# Design review: a minibinder against UPF0178 protein SAOUHSC_00689

A helical glycine sits in the binding site of UPF0178 protein SAOUHSC_00689, leaving a spot with no side chain between a tyrosine and a leucine. The binder reviewed here has 75 residues and three helices.

Target sequence: MTHIIIDGDACPVVDSIIDLTTETGIFVTIIRSFSHFSNQLYPPHVSTLYVDDGPDAVDYKIVQLSTKDDIVVTQDYGLASLLVDKVLIVMHHNGKIYNSKNIQQLLDKRYMNAQIRKQGGRHKGPPPFTKQDQKVFEQSLLKVIHRIKELD

Starting binder: GRELTEEEREERRWRRRQRELAFDVYADQYIEEKRRRGEPVDMLEALRAFLRIYLFPTPETRELRRDLEEEARRQ

Folding the sequences together gives this model.
């Protein structure tokens, strides 16, 4: 049984995931810390799992809970690096599907940028998440869902 | 659900940035050790080893985490 597992405290595409998984047989698990408790009601295929507050408690739970049948959506390439050999698919909210090769490339670039910052340079933060970014993610997720359903 | 406030979003960005800076310190040490031993560098191996410090804490790894974060702040 396929679950999509999400860091509910960080993910900007939760609603897109819920909408695209409705009536697909795919379930969604949202992991939140207790300090971010939500009264929101979700459809029957969506559940919320609360974990203790702590700087890494959500990430720990995602690693612990996820299995080879699951999809994880995360912007954290570090978390992705632990999951790419453990779960079915790891996706960024920009639609990118992580693998060991593209994580290696990202690491090389980030390390080089860090060396530049030591020499007085500045690394700029990420741009804002846009509606076009959301559409790209949705297109990527739909392809993943179709692949999963074809393998049934 | 309750949206995160801007202060909460900023704190999360700051925490993520602090972890990234600590990894850079760890990576420098890892690369130096690999070069000293004549072994190849694997940055993915380094990242995974580093993240176990954060995700599976022990008394020893909590101390190591603190040391890495302090060194990152000095740089």
């Amino acid at each position: 049984m396929t679950h999509i597992i999400i860091d509910g405290d960080a993910c900007p595409v939760v609603d897109s995931i819920i909408d695209l998984t409705t009536e697909t047989g795919i379930f969604v698990t949202i992991i939140r810390s207790f300090s971010h408790f939500s009264n929101q009601l979700y459809p029957p295929h969506v559940s919320t799992l609360y974990v203790d507050d702590g700087p890494d408690a959500v990430d720990y739970k995602i690693v612990q809970l996820s299995t080879k049948d699951d999809i994880v959506v995360t912007q954290d390439y570090g978390l992705a690096s632990l999951l790419v050999d453990k779960v079915l698919i790891v996706m960024h909210h920009n639609g990118k599907i992580y693998n060991s090769k593209n994580i290696q490339q990202l690491l090389d670039k980030r390390y080089m940028n860090a060396q530049i910052r030591k020499q007085g340079g500045r690394h700029k933060g990420p741009p804002p998440f846009t509606k076009q970014d959301q559409k790209v993610f949705e297109q990527s997720l739909l392809k993943v869902i179709h692949r999963i359903k074809e393998l049934d | 659900g309750r949206e995160l406030t801007e202060e909460e979003r900023e704190e999360r960005r700051w925490r993520r940035r602090q972890r990234e800076l600590a990894f850079d310190v760890y990576a420098d040490q890892y690369i130096e050790e690999k070069r000293r031993r004549g072994e190849p560098v694997d940055m993915l191996e380094a990242l995974r080893a580093f993240l176990r410090i954060y995700l599976f804490p022990t008394p020893e790894t909590r101390e190591l985490r603190r040391d890495l974060e302090e060194e990152a702040r000095r740089q």

That glycine is target G78. The binder's second helix lies across it and neighboring L82, while the first helix runs from target D9 past D56, D59 and D76 to Y111. All structures and effects of swaps are inferred by computer modelling, and none is measured. Each candidate is made from, and compared with, the best design so far, called the incumbent.

1. L51M and R52L change the second helix, where L51 rests on target G78 and L82 and R52 has no lasting partner. The modelled interface improves greatly, and both swaps are carried forward. M51 covers the same residues, L52 joins it on target L82, and binder L47 reaches target S81. Flexible, unbranched methionine may fit the surface over the glycine better, though this candidate alone cannot divide the credit.

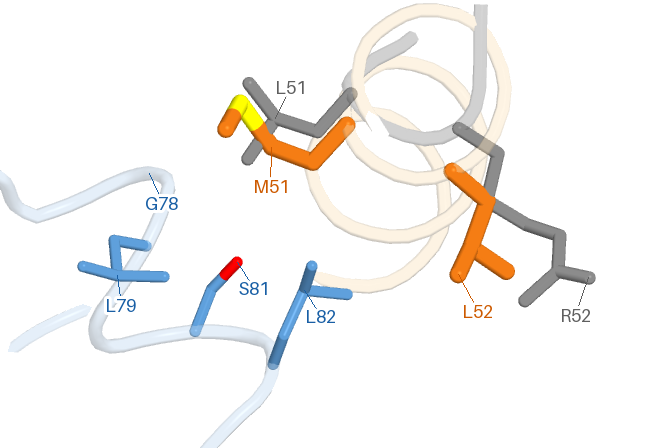
L51M and R52L beside target G78, S81 and L82, with old side chains gray, new ones orange and target residues blue. Throughout, dashed lines are the polar contacts of just the one model drawn; only those that persist from model to model count as bonds in the text.

2. D24E lengthens a first-helix acid that forms a salt bridge with target R110. The swap is predicted to be tolerated, without gain, and the incumbent stays. E24 pairs with target R117 instead and touches A114, which suggests an even exchange of charged partners.

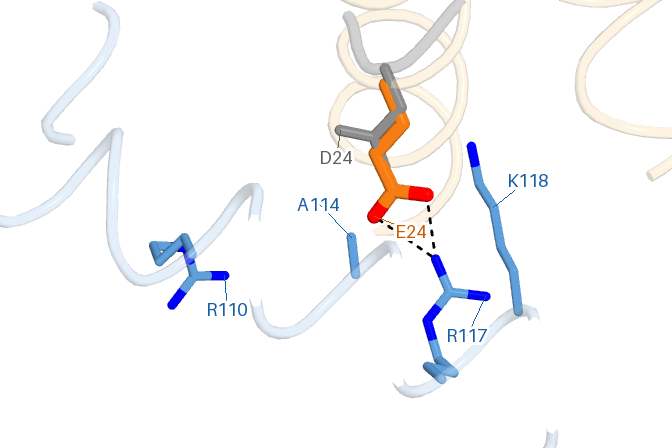
D24E near target R110, A114 and R117.

3. R17A shortens a first-helix arginine that has no steady hold on the target. The computed effect is neutral, and the swap is not kept. Alanine makes no contact either, so there is probably little here to lose.

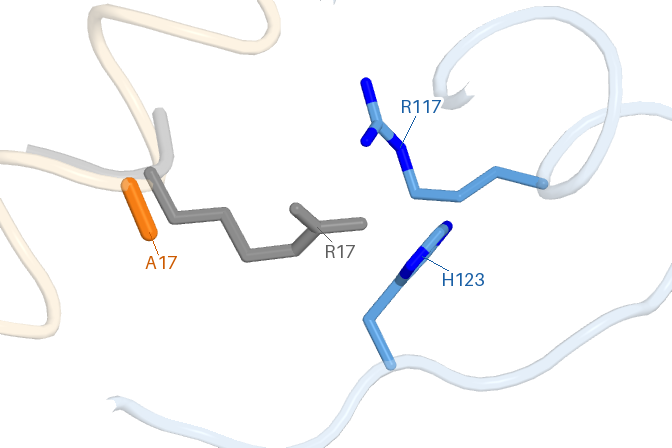
R17A with target R117 and H123.

4. M51L restores leucine where methionine lies against target G78 and L82. The modelled interface deteriorates sharply, and M51 stays. Leucine touches the same residues, but binder L47, L52 and L44 lose their respective contacts with target S81, L82 and Q104. This isolates methionine as important to the first candidate's gain, perhaps because its shape lets the surrounding helix settle.

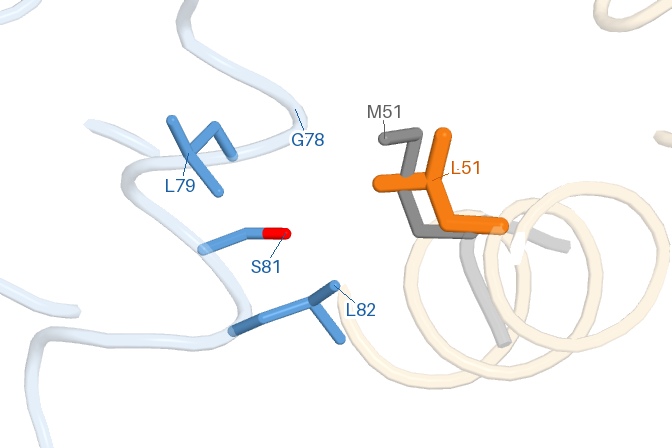
M51L against target G78 and L82.

5. M51F and L55M alter second-helix residues that touch target G78 and L82, and D56 and D59, respectively. The pair is computed to be strongly unfavorable and is dropped. F51 spreads onto target D59, D76 and L79, while M55 moves to Y60 and V63. A rigid ring may crowd the surface or shield the acids from water, but the methionine swap could share the blame.

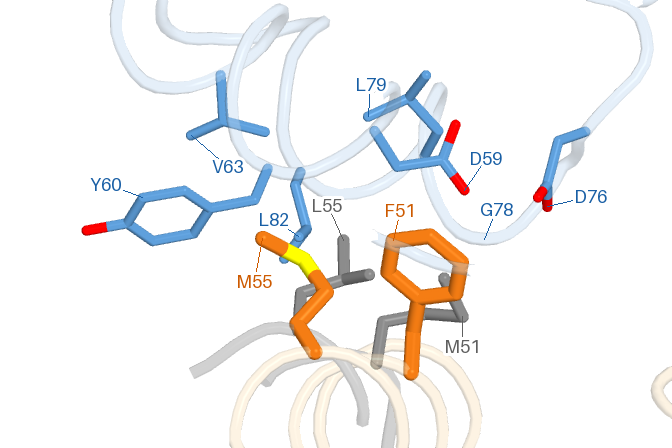
M51F and L55M among target D59, Y60, V63, D76, G78 and L82.

6. L44E and L47I lie earlier in the second helix. L44 contacts target S81, S100 and L107, and L47 covers Y77, G78, S81 and L107. Together the swaps are predicted to be damaging, so both leucines remain. E44 keeps target S100 and a backbone hydrogen bond to Q104 but leaves L107, and neither new residue reaches S81. Added charge and branching near the backbone could each spoil this nonpolar fit.

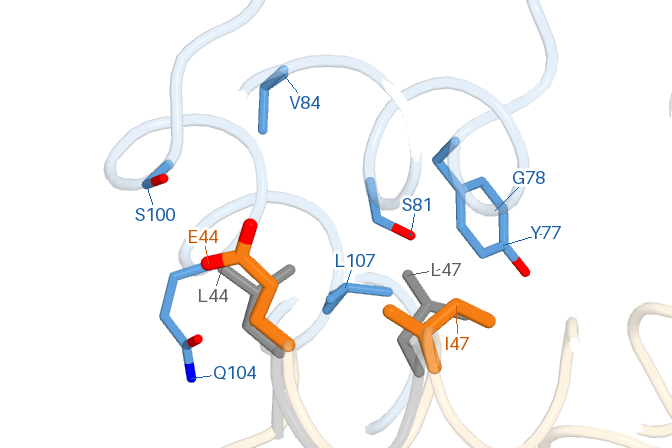
L44E and L47I facing target Y77, S81, S100 and L107.

7. R12K changes a first-helix arginine paired with target D7 and D9, and Q75I changes the binder's last residue, which grazes target K118. The modelled interface is about as good as before, and the incumbent stands. K12 rests on target D9 without the salt bridges, and I75 has no regular partner. Those bridges appear dispensable, perhaps because water competes for them.

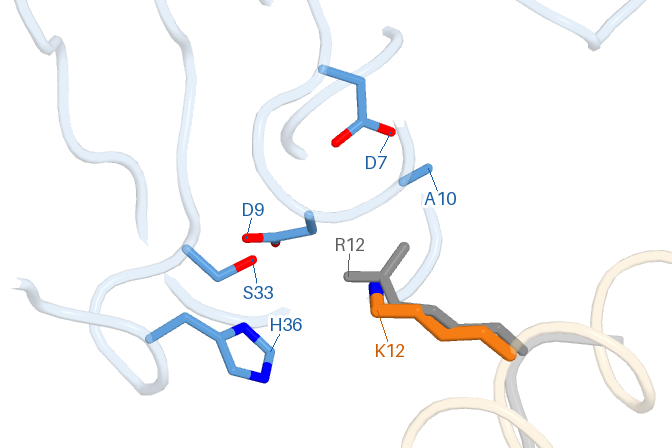
R12K near target D7, D9 and H36.

8. M51F and L52S replace the methionine over target G78 and L82 and the leucine beside it on L82. The combination is computed to be unfavorable and is set aside. F51 adds target D76 and L79, while S52 only brushes L82. Either the ring's bulk or the loss of leucine packing could outweigh the wider contact.

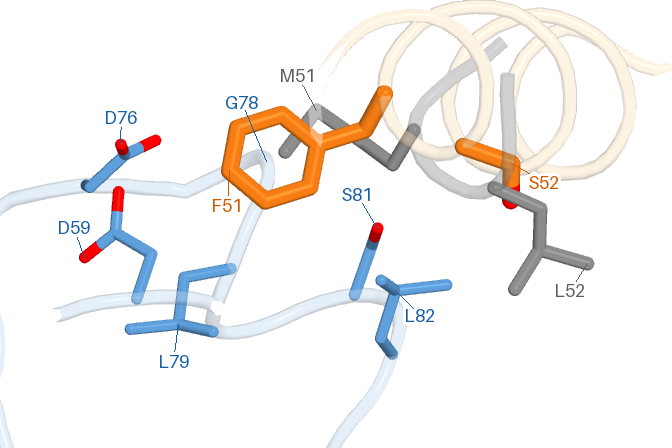
M51F and L52S with target D76, G78, L79 and L82.

9. R12W puts an aromatic ring in place of the arginine that bridges to target D7 and D9. The change is predicted to be tolerated, with no advantage, and is not adopted. W12 lies against target A10 and Q75. As with lysine, giving up the salt bridges seems to cost little.

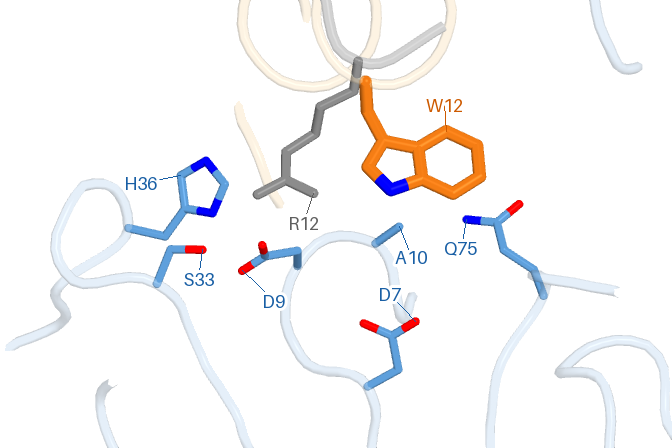
R12W beside target D7, D9, A10 and Q75.

10. R2G removes a side chain in the N-terminal loop that hydrogen bonds to the backbone of target S35. L21K accompanies it, at a first-helix position that skims target R110. The modelled interface improves, and both swaps enter the incumbent. G2 lies loosely near target D9, R32 and H36 through S38, K21 has no steady contact, and binder E8 gains a hydrogen bond to target H36. A more flexible terminus may help, as may a polar residue in place of an exposed leucine, but neither is isolated.

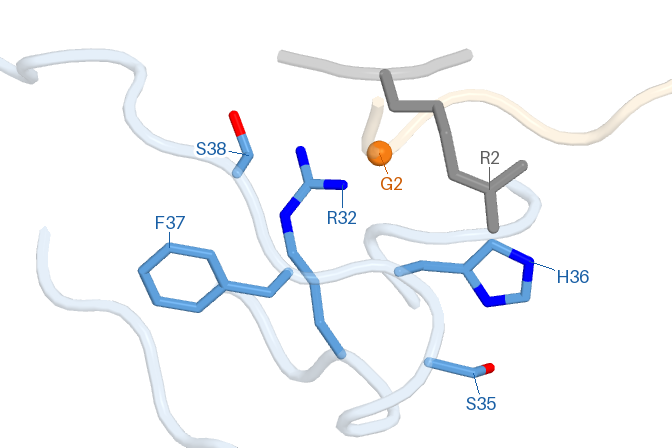
R2G alongside target R32, S35, H36 and S38.

11. R19Y replaces the first-helix arginine paired with target D76, and L55M replaces the leucine on target D56 and D59. The result is predicted to be severely damaging, and neither swap is kept. Y19 makes only glancing contact with target G78, while M55 touches D59, Y60 and V63. Losing a positive charge beside the acids is a plausible cause, although L55M also appears in the unfavorable fifth candidate.

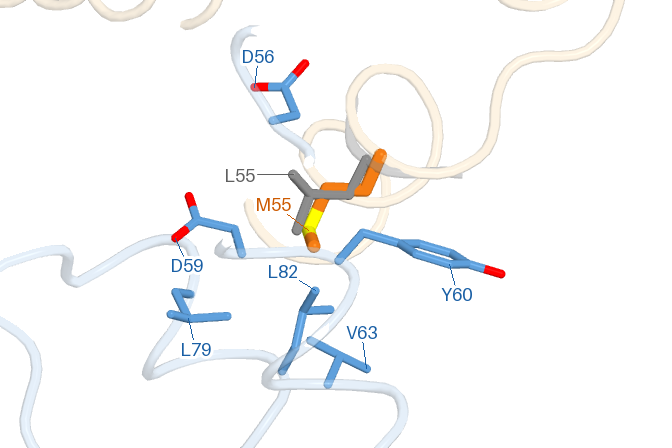
L55M near target D56, D59, Y60 and V63.

12. R48F and L55Q both change the second helix. R48 lies on target S81 and L82, hydrogen bonds to the S81 backbone and to S100, and pairs with D85, while L55 touches D56 and D59. The modelled interface deteriorates greatly, leaving the incumbent in place. The binder can no longer be placed reliably, so new contacts cannot be read. Phenylalanine's inability to make arginine's polar bonds may contribute.

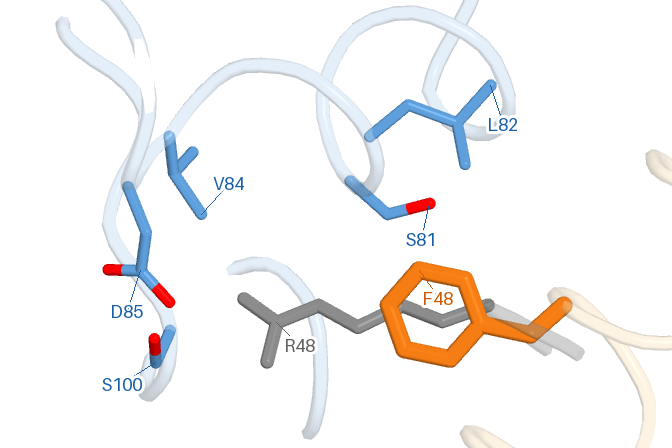
R48F with target S81, L82, D85 and S100.

13. G1T changes the binder's first residue, which brushes target H36 and F37, and R48Y replaces the arginine bonded to target S81, D85 and S100. This candidate is computed to be unfavorable and is discarded. T1 just reaches target Q40, and Y48 retains only the packing on L82. The missing polar bonds at position 48 are the likelier cause, though the swaps are not separated.

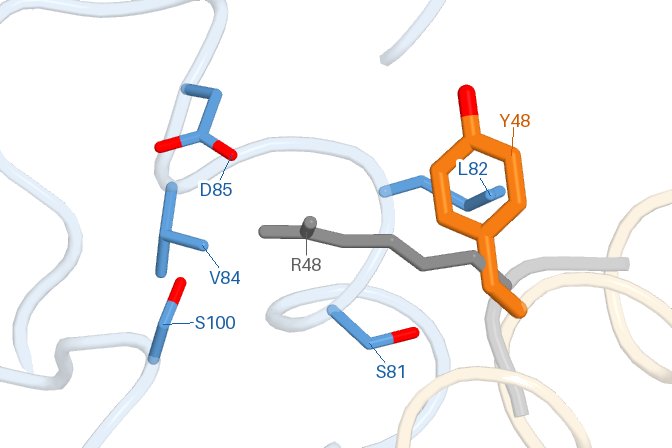
R48Y facing target S81, L82 and D85.

14. E8Y replaces a first-helix glutamate hydrogen bonded to target H36, while R48Q shortens the residue linking target S81, D85 and S100. The modelled interface holds level, and the incumbent is retained. Y8 rests on target D9 and H36. Q48 loses target D85 and S100 but keeps the hydrogen bond to the S81 backbone. That bond may matter more than the charge, unless Y8 is offsetting a loss.

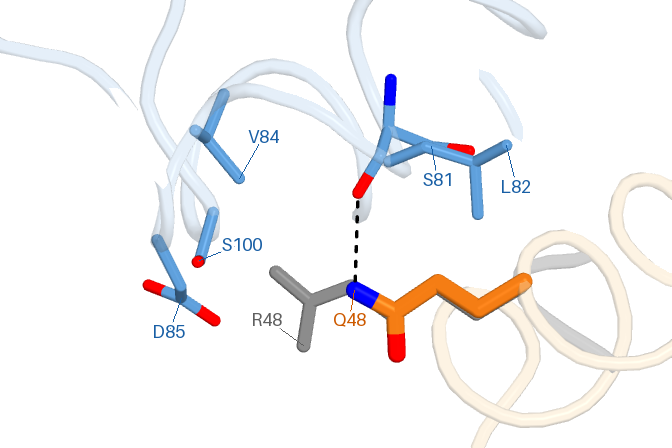
R48Q beside target S81, D85 and S100.

15. E20Y changes a first-helix residue lying against target R110, and Y54H changes a second-helix residue at the edge of target D56. The pair is computed to be neutral and is not carried forward. Y20 covers target D76 through G78 and hydrogen bonds there, and H54 bonds to D56. Meanwhile binder E8, R12 and R13 lose contacts with target H36, D7 and P126, so gains and losses may cancel.

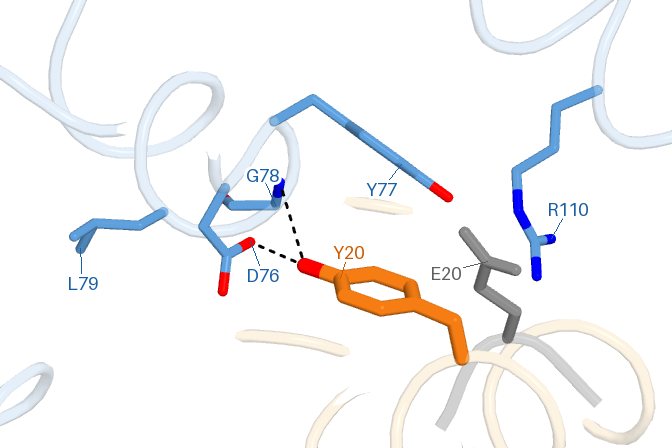
E20Y among target D76, Y77, G78 and R110.

16. G2R restores arginine where glycine lies loosely by the target's H36 loop, and M51F replaces the methionine on target G78 and L82. The swaps are predicted to be highly damaging and are rejected. The binder shifts, with R2 grazing target D15 and F51 extending onto D59, D76 and L79. Phenylalanine has now fared poorly with different companion swaps, which suggests it is too bulky here, although it has not been tested alone.

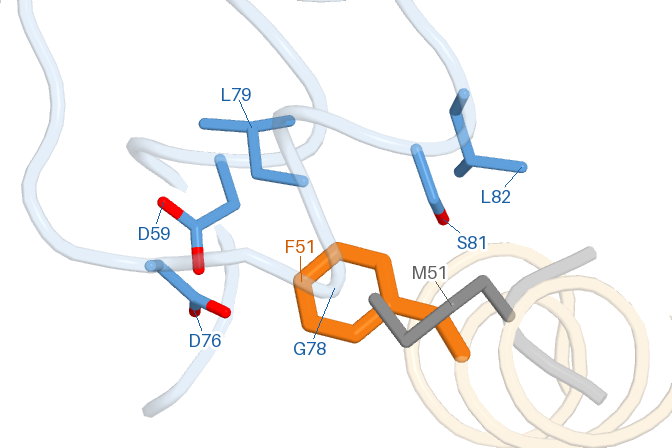
M51F against target D59, D76, G78, L79 and L82.

17. R19M and R48L put nonpolar residues in place of the arginine paired with target D76 and the one bonded to target S81, D85 and S100. The modelled interface deteriorates steeply, so both arginines stay. M19 scarcely meets target D76, and L48 lies on S81 and L82 without hydrogen bonding. Packing apparently cannot replace the polar bonds at one or both positions.

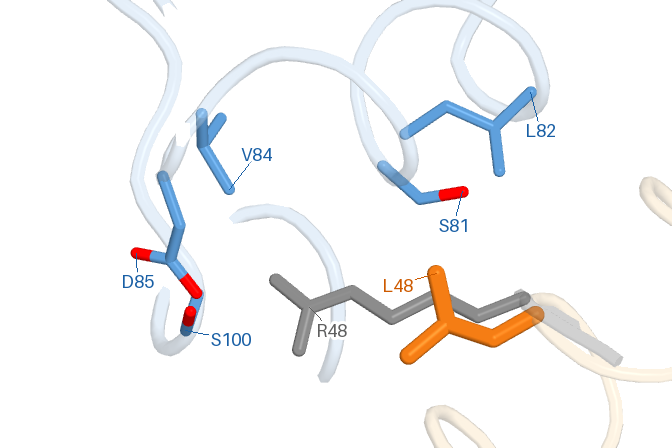
R48L near target S81, L82 and D85.

18. R12H replaces the arginine paired with target D7 and D9, and M43Y enlarges a second-helix residue on target L107 and Y111. The outcome is computed to be unfavorable, and the incumbent remains. H12 touches target D9 and A10, and Y43 keeps methionine's partners, but binder F23 leaves target L107 and binder D28 loses its bond to target Y111. Since position 12 accepts lysine and tryptophan, crowding by tyrosine is the more likely, though unproven, explanation.

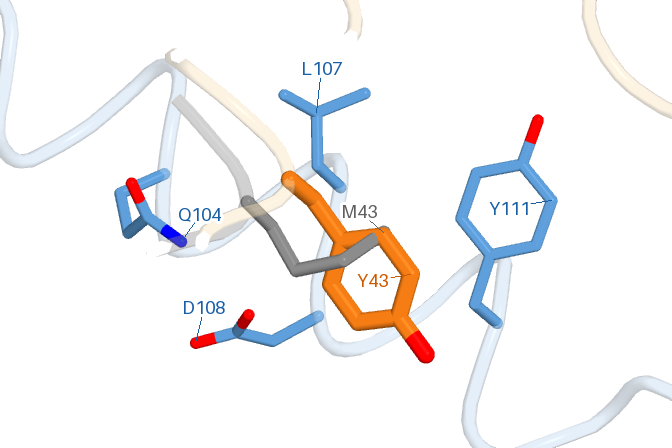
M43Y with target L107 and Y111.

19. L4N puts a small polar residue in the N-terminal loop, where leucine rests on target D9 and H36. The swap is predicted to be advantageous and is kept. N4 stays on target D9 and hydrogen bonds to the backbone of G8 and C11. Binder G2 also gains a bond to target D15, and binder E3 engages target S38 and Q40. The amide probably anchors the loop through backbone groups that leucine's side chain cannot bond to.

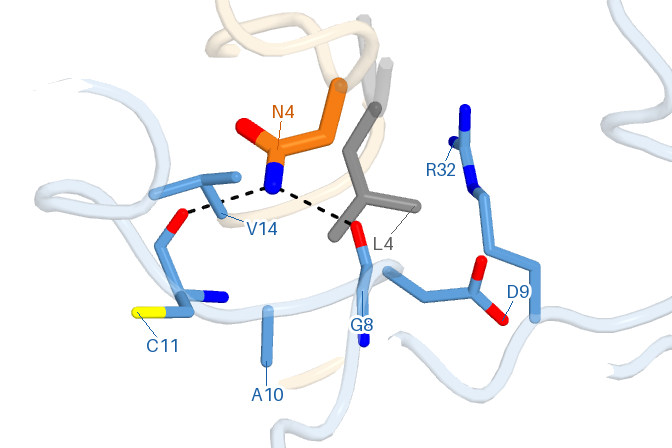
L4N near target G8, D9 and C11, with the old binder laid onto the new pose.

The best design overall is candidate 19, which carries R2G, L4N, L21K, L51M and R52L. Its interface is confidently modelled and is predicted to be far better than that of the starting binder.

Final binder: GGENTEEEREERRWRRRQREKAFDVYADQYIEEKRRRGEPVDMLEALRAFMLIYLFPTPETRELRRDLEEEARRQ

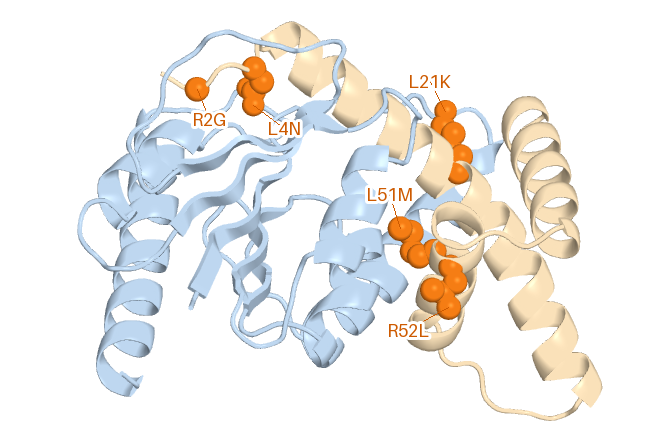
The whole final complex, with the target pale blue, the binder pale orange and side chains that differ from the start as orange spheres.

The predictions favor a close nonpolar fit over target G78, L82 and L107. Methionine at binder position 51 has the clearest support, since leucine is much worse and every candidate containing phenylalanine there loses ground. Paired swaps give less direct support for keeping M43, L44, L47 and L55. L52 travels with M51, but its own contribution is not established.

Around that patch, the predictions favor specific polar partners: a hydrogen bond donor at binder position 48, arginine or possibly glutamine, for the backbone of target S81, and probably arginine at position 19 for target D59 and D76. In the binder's N-terminal loop they favor asparagine at position 4, tested with G2 and K21 already present. Binder positions 12, 17 and 24 allow some variation without predicted gain. The changes to avoid are added aromatic bulk at 51 and probably 43, nonpolar or aromatic replacements at 19 and 48, and the combination of L44E with L47I. On this target, a side chain that touches more residues does not reliably give a better modelled interface.